# Fitting an antibody to a halobacterial DUF6908 protein

An arginine on one helix of the target met both chains of the starting antibody, pairing with acidic side chains while a phenylalanine rested against it. The target was a DUF6908 domain-containing protein from Halobacteria, and the binder an antibody Fv. All structures and outcomes here were computed from modelled interfaces, not measured.

Target sequence: MKVVQEILAQFGIHSIEQMDVNESYTVEVPGYNDLTIEKVGQQQISVAHHYVQRCDLMCDPEIVFRVENGEWVPIEYTQHPRVYQRDEDGLQLNGFIERWDRNLRQQGFVEAAEK

Starting antibody: VH: EVQLQQSGPELVQPGASVKISCKTSGYDYPFIGIHWVKQSHGKSLEWIGGINLQSGYTSYKQSFKDKATLTVDKSSSTAYMELNSLTSEDSAVYYCATQFRDYWGQGTLVTVSA VL: DILLTQSPAILSVSPGERVSFSCRASQSVIKNLHWFQQRINGSPRLLIEYASALESGIPSRFSGSGSGTDFTLTINSVESEDIADYYCQQDFSYPLTFGSGTKLEIK

Computed backbone of the complex, before any changes:
Amino acid sequence: MKVVQEILAQFGIHSIEQMDVNESYTVEVPGYNDLTIEKVGQQQISVAHHYVQRCDLMCDPEIVFRVENGEWVPIEYTQHPRVYQRDEDGLQLNGFIERWDRNLRQQGFVEAAEK
Amino acid sequence: EVQLQQSGPELVQPGASVKISCKTSGYDYPFIGIHWVKQSHGKSLEWIGGINLQSGYTSYKQSFKDKATLTVDKSSSTAYMELNSLTSEDSAVYYCATQFRDYWGQGTLVTVSA
Amino acid sequence: DILLTQSPAILSVSPGERVSFSCRASQSVIKNLHWFQQRINGSPRLLIEYASALESGIPSRFSGSGSGTDFTLTINSVESEDIADYYCQQDFSYPLTFGSGTKLEIK
């Protein structure tokens, strides 16, 4: 998630060790769901859209990454209310993550975080 | 490489039903959505609805809620669209497309004979 | 529903000419406006996402601009392979809607 790392860098976060557990950052772009980045464990970061009950077919998901030595490995995927997967060795989400990363950049989340 | 393979053309009588398949392959994540789109001859594209292949969650355009039924077979990664009570207005090419519309099936021609 | 109005219905140009396609939304879609090409007997092909982002594998002669309600697809120097129908599509609000299309013809 290159966009997420760029956003964290704008808040002065260059490694996961600089965040306390439950520390979060929310980026708002008018017209899109809020993006929330939260440290949810010692080496885990959650990236989620702040979605509402009126989701369409494909709400953007929540992904929990294990972050070690700058490597982001997706280990948990949630799309409420009924989609959940977890794999401690890593989920196979590379295509989806690349697509989501591109979408967040085009929607202006990096620019919005500069404020 | 992501591919969407649709079932072949259908020639049907008015009042019948038809079920179109869209088999997906080549994607590297389990939570793919499939959109269904209608294109009448010489006309624009019209979104019918979509379905999540993992959860079976569906969303429909209001005008298609009583016309189309979207289903999935998770074990074969295949989405289905059933069109009921067919009339000549339902004659069209029907496409499936991935969540972000970057991949499309080849289209399925449905012809409702007069 | 968000109505997308494309104009003109037909563009007829010579090879090498610059051509522009117009799409107007009935309400703001911010940048959630995408462009598709459909050649005869072909499936739609994604060209441009989010008004201006060129899809991988699409020639650089294609570009897009706009935000809010007014959007433009441009081909800098039209080639014969560009003969197709072109559609805009929004996914800002459900239902997804497409424009009526602009047919590109080569003289």
């Amino acid at each position: 998630m290159k966009v997420v790392q760029e956003i964290l860098a704008q808040f002065g976060i260059h490694s996961i060790e600089q965040m306390d557990v439950n520390e979060s950052y929310t980026v708002e772009v008018p017209g899109y769901n809020d993006l929330t980045i939260e440290k949810v464990g010692q080496q885990q970061i959650s990236v989620a859209h702040h979605y509402v009950q009126r989701c369409d077919l494909m709400c953007d998901p929540e992904i929990v990454f294990r972050v070690e030595n700058g490597e982001w490995v997706p280990i948990e995927y949630t799309q409420h209310p009924r989609v959940y997967q977890r794999d401690e060795d890593g989920l196979q989400l590379n295509g989806f993550i690349e697509r989501w990363d591109r979408n967040l950049r085009q929607q202006g989340f990096v620019e919005a975080a500069e404020k | 490489e992501v591919q969407l393979q649709q079932s072949g053309p259908e020639l049907v009588q008015p009042g019948a039903s038809v079920k179109i398949s869209c088999k997906t392959s080549g994607y590297d994540y389990p939570f793919i959505g499939i959109h269904w789109v209608k294109q009448s001859h010489g006309k624009s594209l019209e979104w019918i609805g979509g379905i999540n292949l993992q959860s079976g969650y569906t969303s429909y355009k209001q005008s298609f809620k009583d016309k189309a039924t979207l289903t999935v077979d998770k074990s074969s990664s295949t989405a289905y669209m059933e069109l009921n009570s067919l009339t000549s207005e339902d004659s069209a090419v029907y496409y499936c497309a991935t969540q972000f519309r970057d991949y499309w099936g080849q289209g399925t021609l449905v012809t409702v004979s007069a | 529903d968000i109505l997308l109005t494309q104009s003109p219905a037909i563009l007829s140009v010579s090879p090498g000419e610059r051509v522009s396609f117009s799409c107007r939304a009935s309400q703001s879609v911010i940048k959630n406006l995408h462009w598709f090409q459909q050649r005869i007997n072909g499936s739609p092909r994604l060209l441009i996402e989010y008004a201006s982002a060129l899809e991988s594998g699409i020639p650089s002669r294609f570009s897009g601009s706009g935000s809010g309600t007014d959007f433009t697809l441009t081909i800098n120097s039209v080639e014969s392979e560009d003969i197709a129908d072109y559609y805009c599509q929004q996914d800002f609000s459900y239902p997804l809607t497409f424009g009526s299309g602009t047919k590109l013809e080569i003289k």

The prefixes H: and L: mark the antibody's heavy and light chains, and unprefixed residues, like that arginine, Arg99, are the target's. Numbering is sequential along each chain. Each design was built on the best so far, the incumbent.

## 1. H:Q99L + L:Y50N

H:Gln99 lay against Met58, while L:Tyr50 covered Asn103, Gln106 and Gln107, hydrogen-bonding to the last. The design scored below the starting antibody and could not be placed reliably. Asparagine was probably too short to replace the ring along that helix.

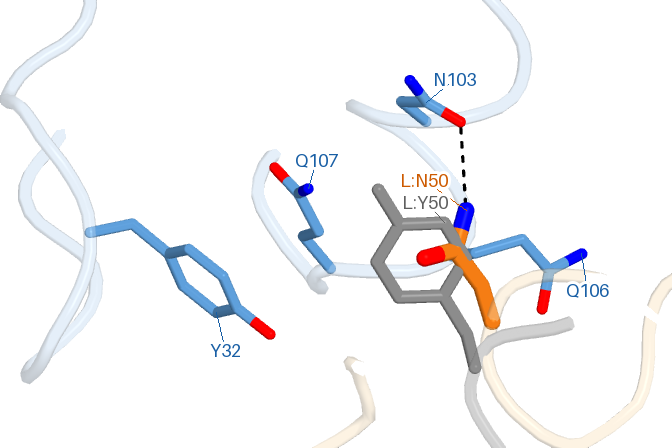
L:Y50N near Asn103, Gln106 and Gln107, with the old side chain gray, the new one orange and target residues blue. In every panel, a dashed line is a polar contact in that particular model; the description keeps to bonds found in a majority of the models.

## 2. H:Y57R + L:Y94W

H:Tyr57 touched Leu57, and L:Tyr94 touched Asp56. Replacing them scored below the incumbent and left the pose uncertain. Arginine may have been a poor partner for leucine, or tryptophan too bulky.

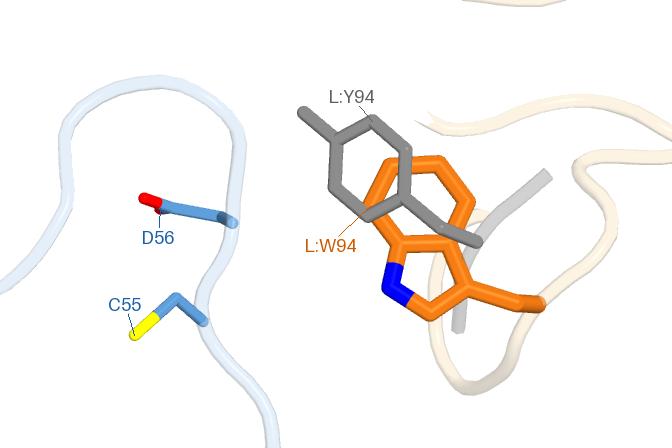
L:Y94W beside Cys55 and Asp56.

## 3. H:D28N + H:Y29F

H:Asp28 hydrogen-bonded to the backbone of Gly95, and H:Tyr29 rested on Gly95 and Phe96. This pair scored below the incumbent. No dependable structure emerged to show whether the lost charge or the lost hydroxyl mattered.

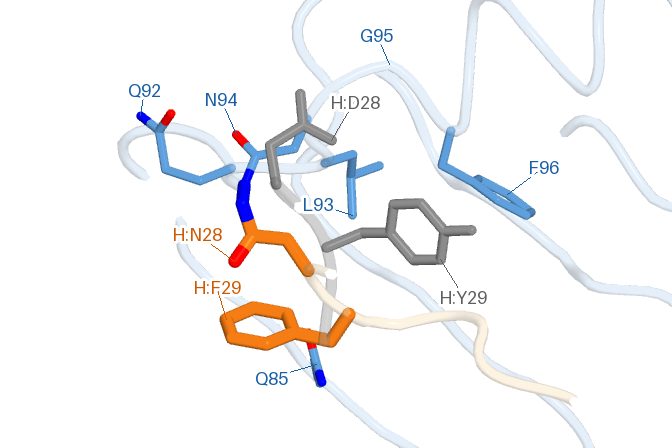
H:D28N + H:Y29F near Gly95 and Phe96.

## 4. H:G33F + L:E55N

H:Gly33 grazed Leu57 and Met58, while L:Glu55 formed salt bridges with Arg99 and Arg102. The result scored far below the incumbent, without a clear pose. A ring may not have fitted in glycine's place, and removing the acid may have added to the cost.

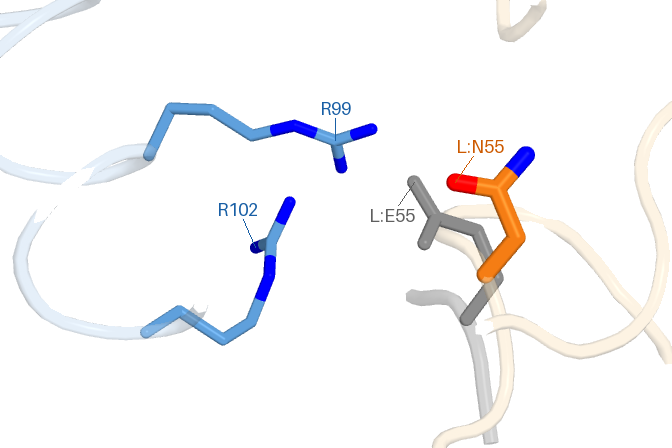
L:E55N beside Arg99 and Arg102.

## 5. H:S59D + H:D102W

H:Ser59 brushed Leu57, and H:Asp102 paired with Arg99. The design scored far below the incumbent. Its placement was unresolved, but losing a salt bridge and putting a charge beside leucine were both plausible penalties.

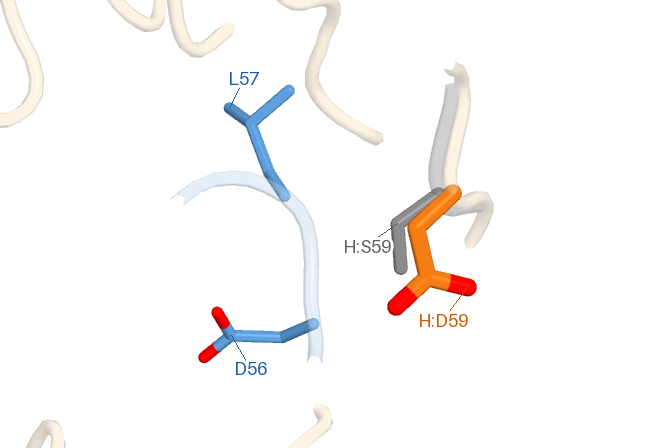
H:S59D near Asp56 and Leu57, laid onto the earlier design's pose.

## 6. H:I32F + H:N52V

H:Ile32 had no consistent target contact, and H:Asn52 only skimmed Leu57, Met58, Gln79 and Val83. Together the changes scored above the incumbent and were carried forward.

H:Phe32 reached Met58, Phe96 and Arg99, while H:Val52 and the unchanged H:His35 settled against Leu57. The added hydrophobic packing apparently outweighed losing the H:Asp28 hydrogen bond, H:Gln99's packing on Met58 and the L:Glu55 bridge to Arg99. Neither change could be credited alone.

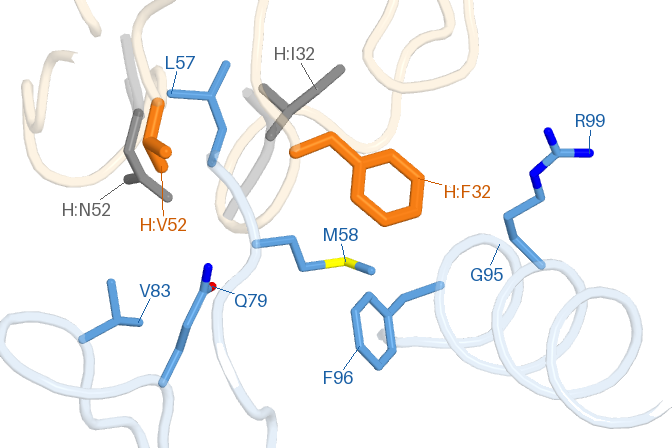
H:I32F + H:N52V among Leu57, Met58, Phe96 and Arg99.

## 7. H:V52I + H:Q99G

H:Val52 sat against Leu57, and H:Gln99 now made only glancing contact with Leu57 and Met58. This version scored far below the incumbent and had no trustworthy pose. Isoleucine may have crowded the patch, or glycine loosened the third heavy-chain loop.

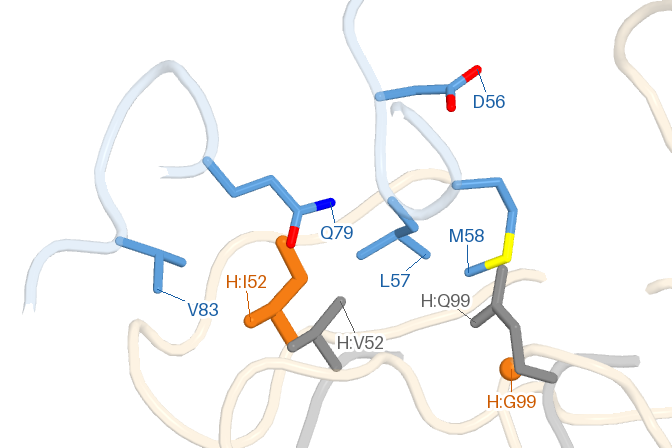
H:V52I + H:Q99G near Leu57 and Met58.

## 8. H:F31G + L:N32D

H:Phe31 covered Tyr77, Val83, Gln85 and Leu93, while L:Asn32 touched and hydrogen-bonded to Tyr32. The design scored above the incumbent and replaced it.

The backbone of H:Gly31 hydrogen-bonded to Gln79, and neighboring H:Pro30 gained contact with Tyr77 and Gln85. Removing the ring may have let the loop approach the target's strands. L:Asp32 kept the Tyr32 interactions and may have contributed as a better hydrogen-bond acceptor.

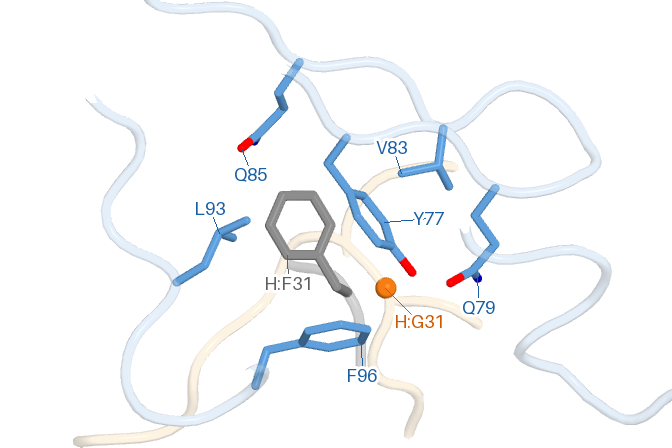
H:F31G among Tyr77, Gln79, Val83 and Gln85.

## 9. H:Q99W + L:D32F

H:Gln99 was back against Met58, and L:Asp32 held its hydrogen bond to Tyr32. With aromatics at both positions, the design scored far below the incumbent. No reliable pose emerged, though phenylalanine could not have supplied that bond and either ring might have caused crowding.

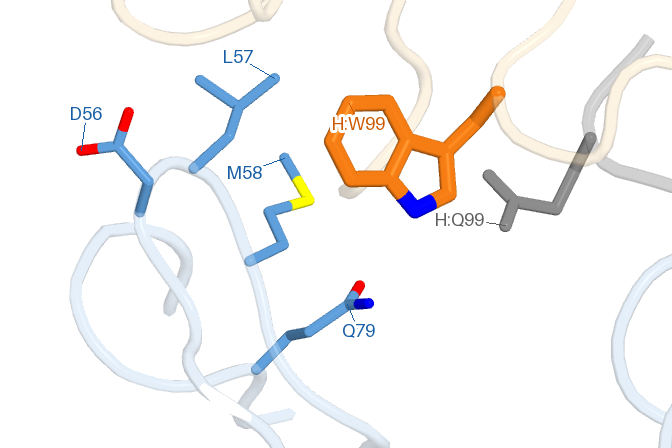
H:Q99W near Leu57, Met58 and Gln79.

## 10. H:D28A + L:I30H

H:Asp28 just reached Gln92, while L:Ile30 lay on Gly31 and Tyr32. These changes scored below the incumbent. H:Ala28 stayed marginal and L:His30 merely brushed Pro30 and Tyr32, suggesting that isoleucine's lost packing was the cost.

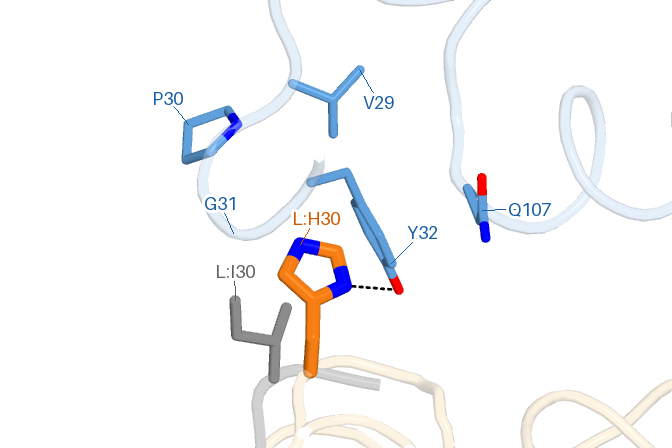
L:I30H beside Pro30, Gly31 and Tyr32.

## 11. H:Y57T + H:D102F

H:Tyr57 spanned Leu57 and Pro81, and H:Asp102 bridged to Arg99. The combination scored below the incumbent.

H:Thr57 hardly reached Leu57 and Arg82, while H:Phe102 leaned on Arg99 without balancing its charge. New contacts from H:Ser59 to Leu57 and H:Phe100 to Phe96 apparently did not make up the difference.

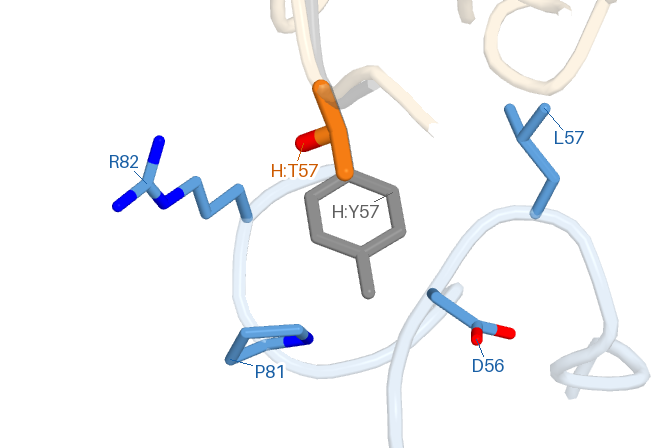
H:Y57T near Leu57, Pro81 and Arg82.

## 12. H:S59F + L:D32N

H:Ser59 sat at the edge of Leu57, and L:Asp32 hydrogen-bonded to Tyr32. The design scored below the incumbent, although H:Phe59 gained packing on Asp56 and Leu57 and L:Asn32 kept the Tyr32 interactions. The contacts did not explain this, but a preference for an acid beside Tyr32 was one possibility.

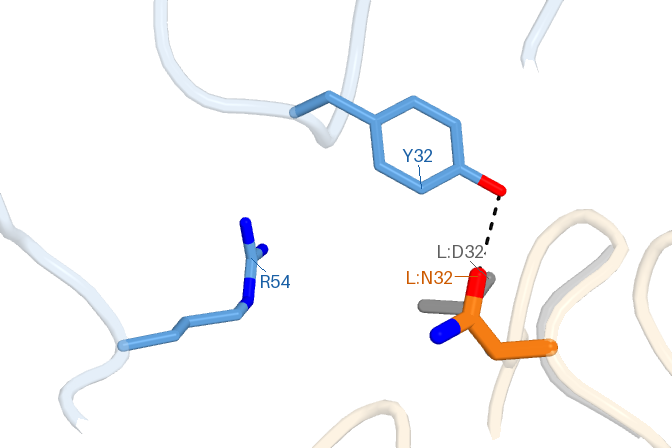
L:D32N beside Tyr32 and Arg54.

## 13. H:G31K + H:F32D

H:Gly31 bonded through its backbone to Gln79, and H:Phe32 nestled among Met58, Phe96 and Arg99. The charged replacements scored far below the incumbent, with no settled pose. Aspartate probably suited the largely hydrophobic patch poorly, and lysine may have lacked room.

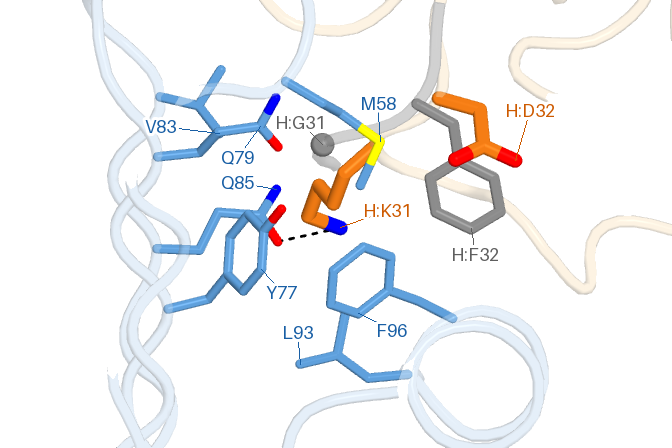
H:G31K + H:F32D near Met58, Gln79 and Phe96.

## 14. L:Y50R + L:S93Y

L:Tyr50 lay along Asn103, Gln106 and Gln107, while L:Ser93 grazed Arg54. This design scored far below the incumbent, and its geometry was uncertain. As in the first design, losing the tyrosine's ring and its bond to Gln107 was a plausible cause, though neither design isolated it.

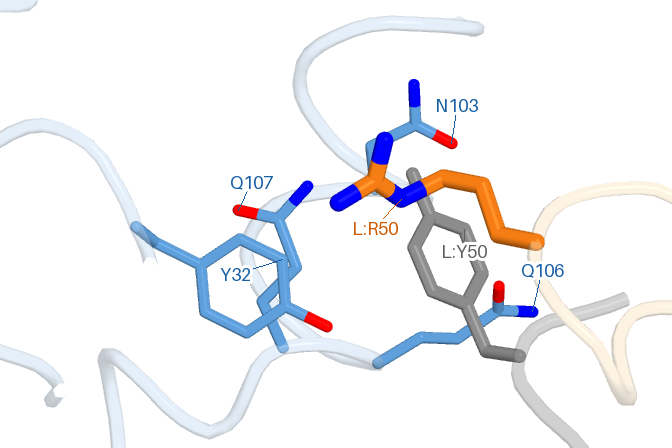
L:Y50R near Asn103, Gln106 and Gln107.

## 15. H:G31L + L:D32V

The H:Gly31 backbone hydrogen-bonded to Gln79, and L:Asp32 to Tyr32. Swapping in aliphatic residues scored far below the incumbent and gave no convincing pose. Valine's side chain cannot hydrogen-bond, and leucine may have pushed the heavy-chain loop off the strands.

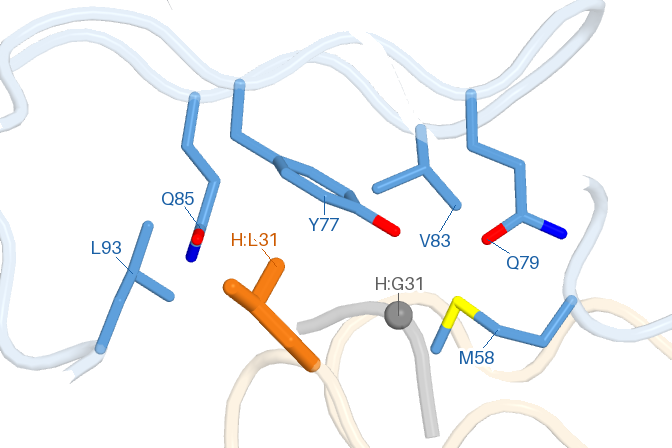
H:G31L among Tyr77, Gln79 and Val83.

## 16. H:F100Y + L:E49A

H:Phe100 touched Met58 and Arg99, while the framework residue L:Glu49 formed salt bridges with Arg99 and Arg102. The pair scored below the incumbent.

H:Tyr100 retained only Arg99, which H:Asp102 now also pressed against, and L:Ala49 made no lasting contact. The missing salt bridges were a likely cost, perhaps along with the lost Met58 packing.

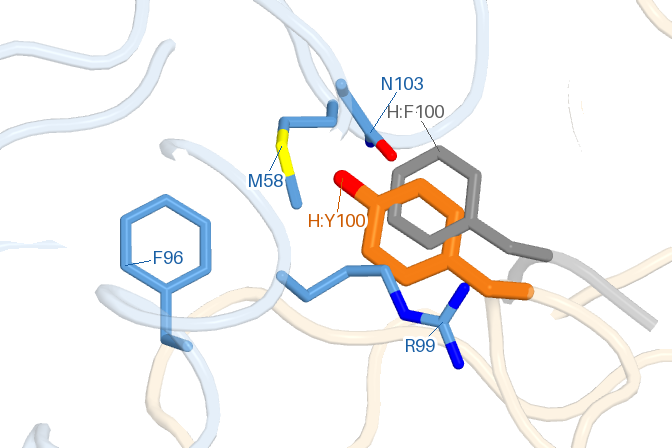
H:F100Y near Met58, Phe96 and Arg99.

## 17. H:P30I + L:D32E

H:Pro30 rested on Tyr77, Gln85 and Leu93, and L:Asp32 engaged Tyr32. The design scored above the incumbent, and both changes were kept.

H:Ile30 held proline's contacts and added Val83, while L:Glu32 preserved the packing and hydrogen bond with Tyr32. Fuller coverage of the strands may explain the gain, though glutamate's longer reach could also have helped.

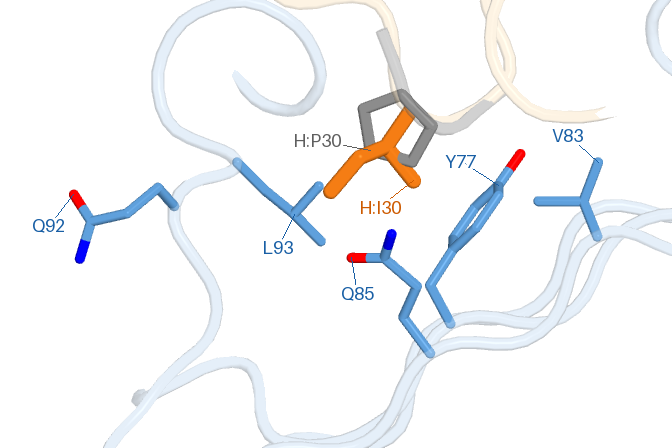
H:P30I among Tyr77, Val83, Gln85 and Leu93.

## What this target wants from a binder

Design 17 was the best overall, carrying H:P30I + H:F31G + H:I32F + H:N52V + L:N32E. It scored far above the start, and its interface was predicted with moderate confidence.

Final antibody: VH: EVQLQQSGPELVQPGASVKISCKTSGYDYIGFGIHWVKQSHGKSLEWIGGIVLQSGYTSYKQSFKDKATLTVDKSSSTAYMELNSLTSEDSAVYYCATQFRDYWGQGTLVTVSA VL: DILLTQSPAILSVSPGERVSFSCRASQSVIKELHWFQQRINGSPRLLIEYASALESGIPSRFSGSGSGTDFTLTINSVESEDIADYYCQQDFSYPLTFGSGTKLEIK

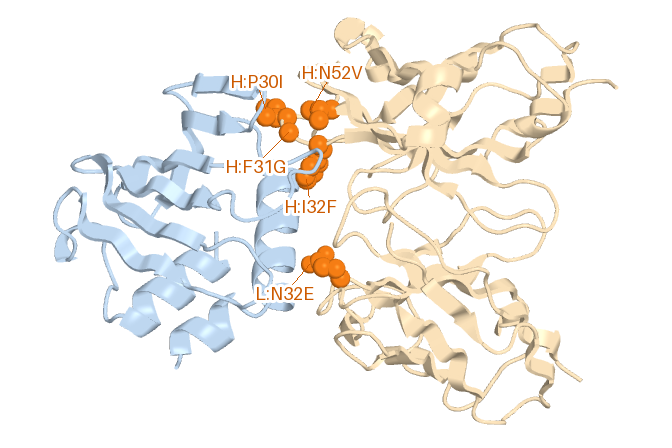
The final complex, with the target pale blue, the antibody pale orange and side chains that differ from the start as orange spheres.

Because changes came in pairs, preferences at single positions remain inferences. In the first heavy-chain loop, the predictions favored a branched hydrophobe, a glycine and an aromatic in a row: H:Ile30 on Tyr77 and Val83, H:Gly31 offering its backbone to Gln79, and H:Phe32 against Met58 and Phe96. Around Leu57 and Met58, they favored compact H:Val52, aromatic H:Tyr57 and the original H:Gln99.

Elsewhere they favored polar partners: acids at H:Asp102 and L:Glu49 for Arg99, with H:Phe100 alongside, and L:Tyr50 for the helix around Gln107. Tyr32 was best served by an acidic hydrogen-bond acceptor, L:Glu32, next to hydrophobic L:Ile30.

The predictions argued against removing the acids facing Arg99, putting charge against the hydrophobic patches, replacing H:Gly31 with a large side chain, or making L:Glu32 nonpolar.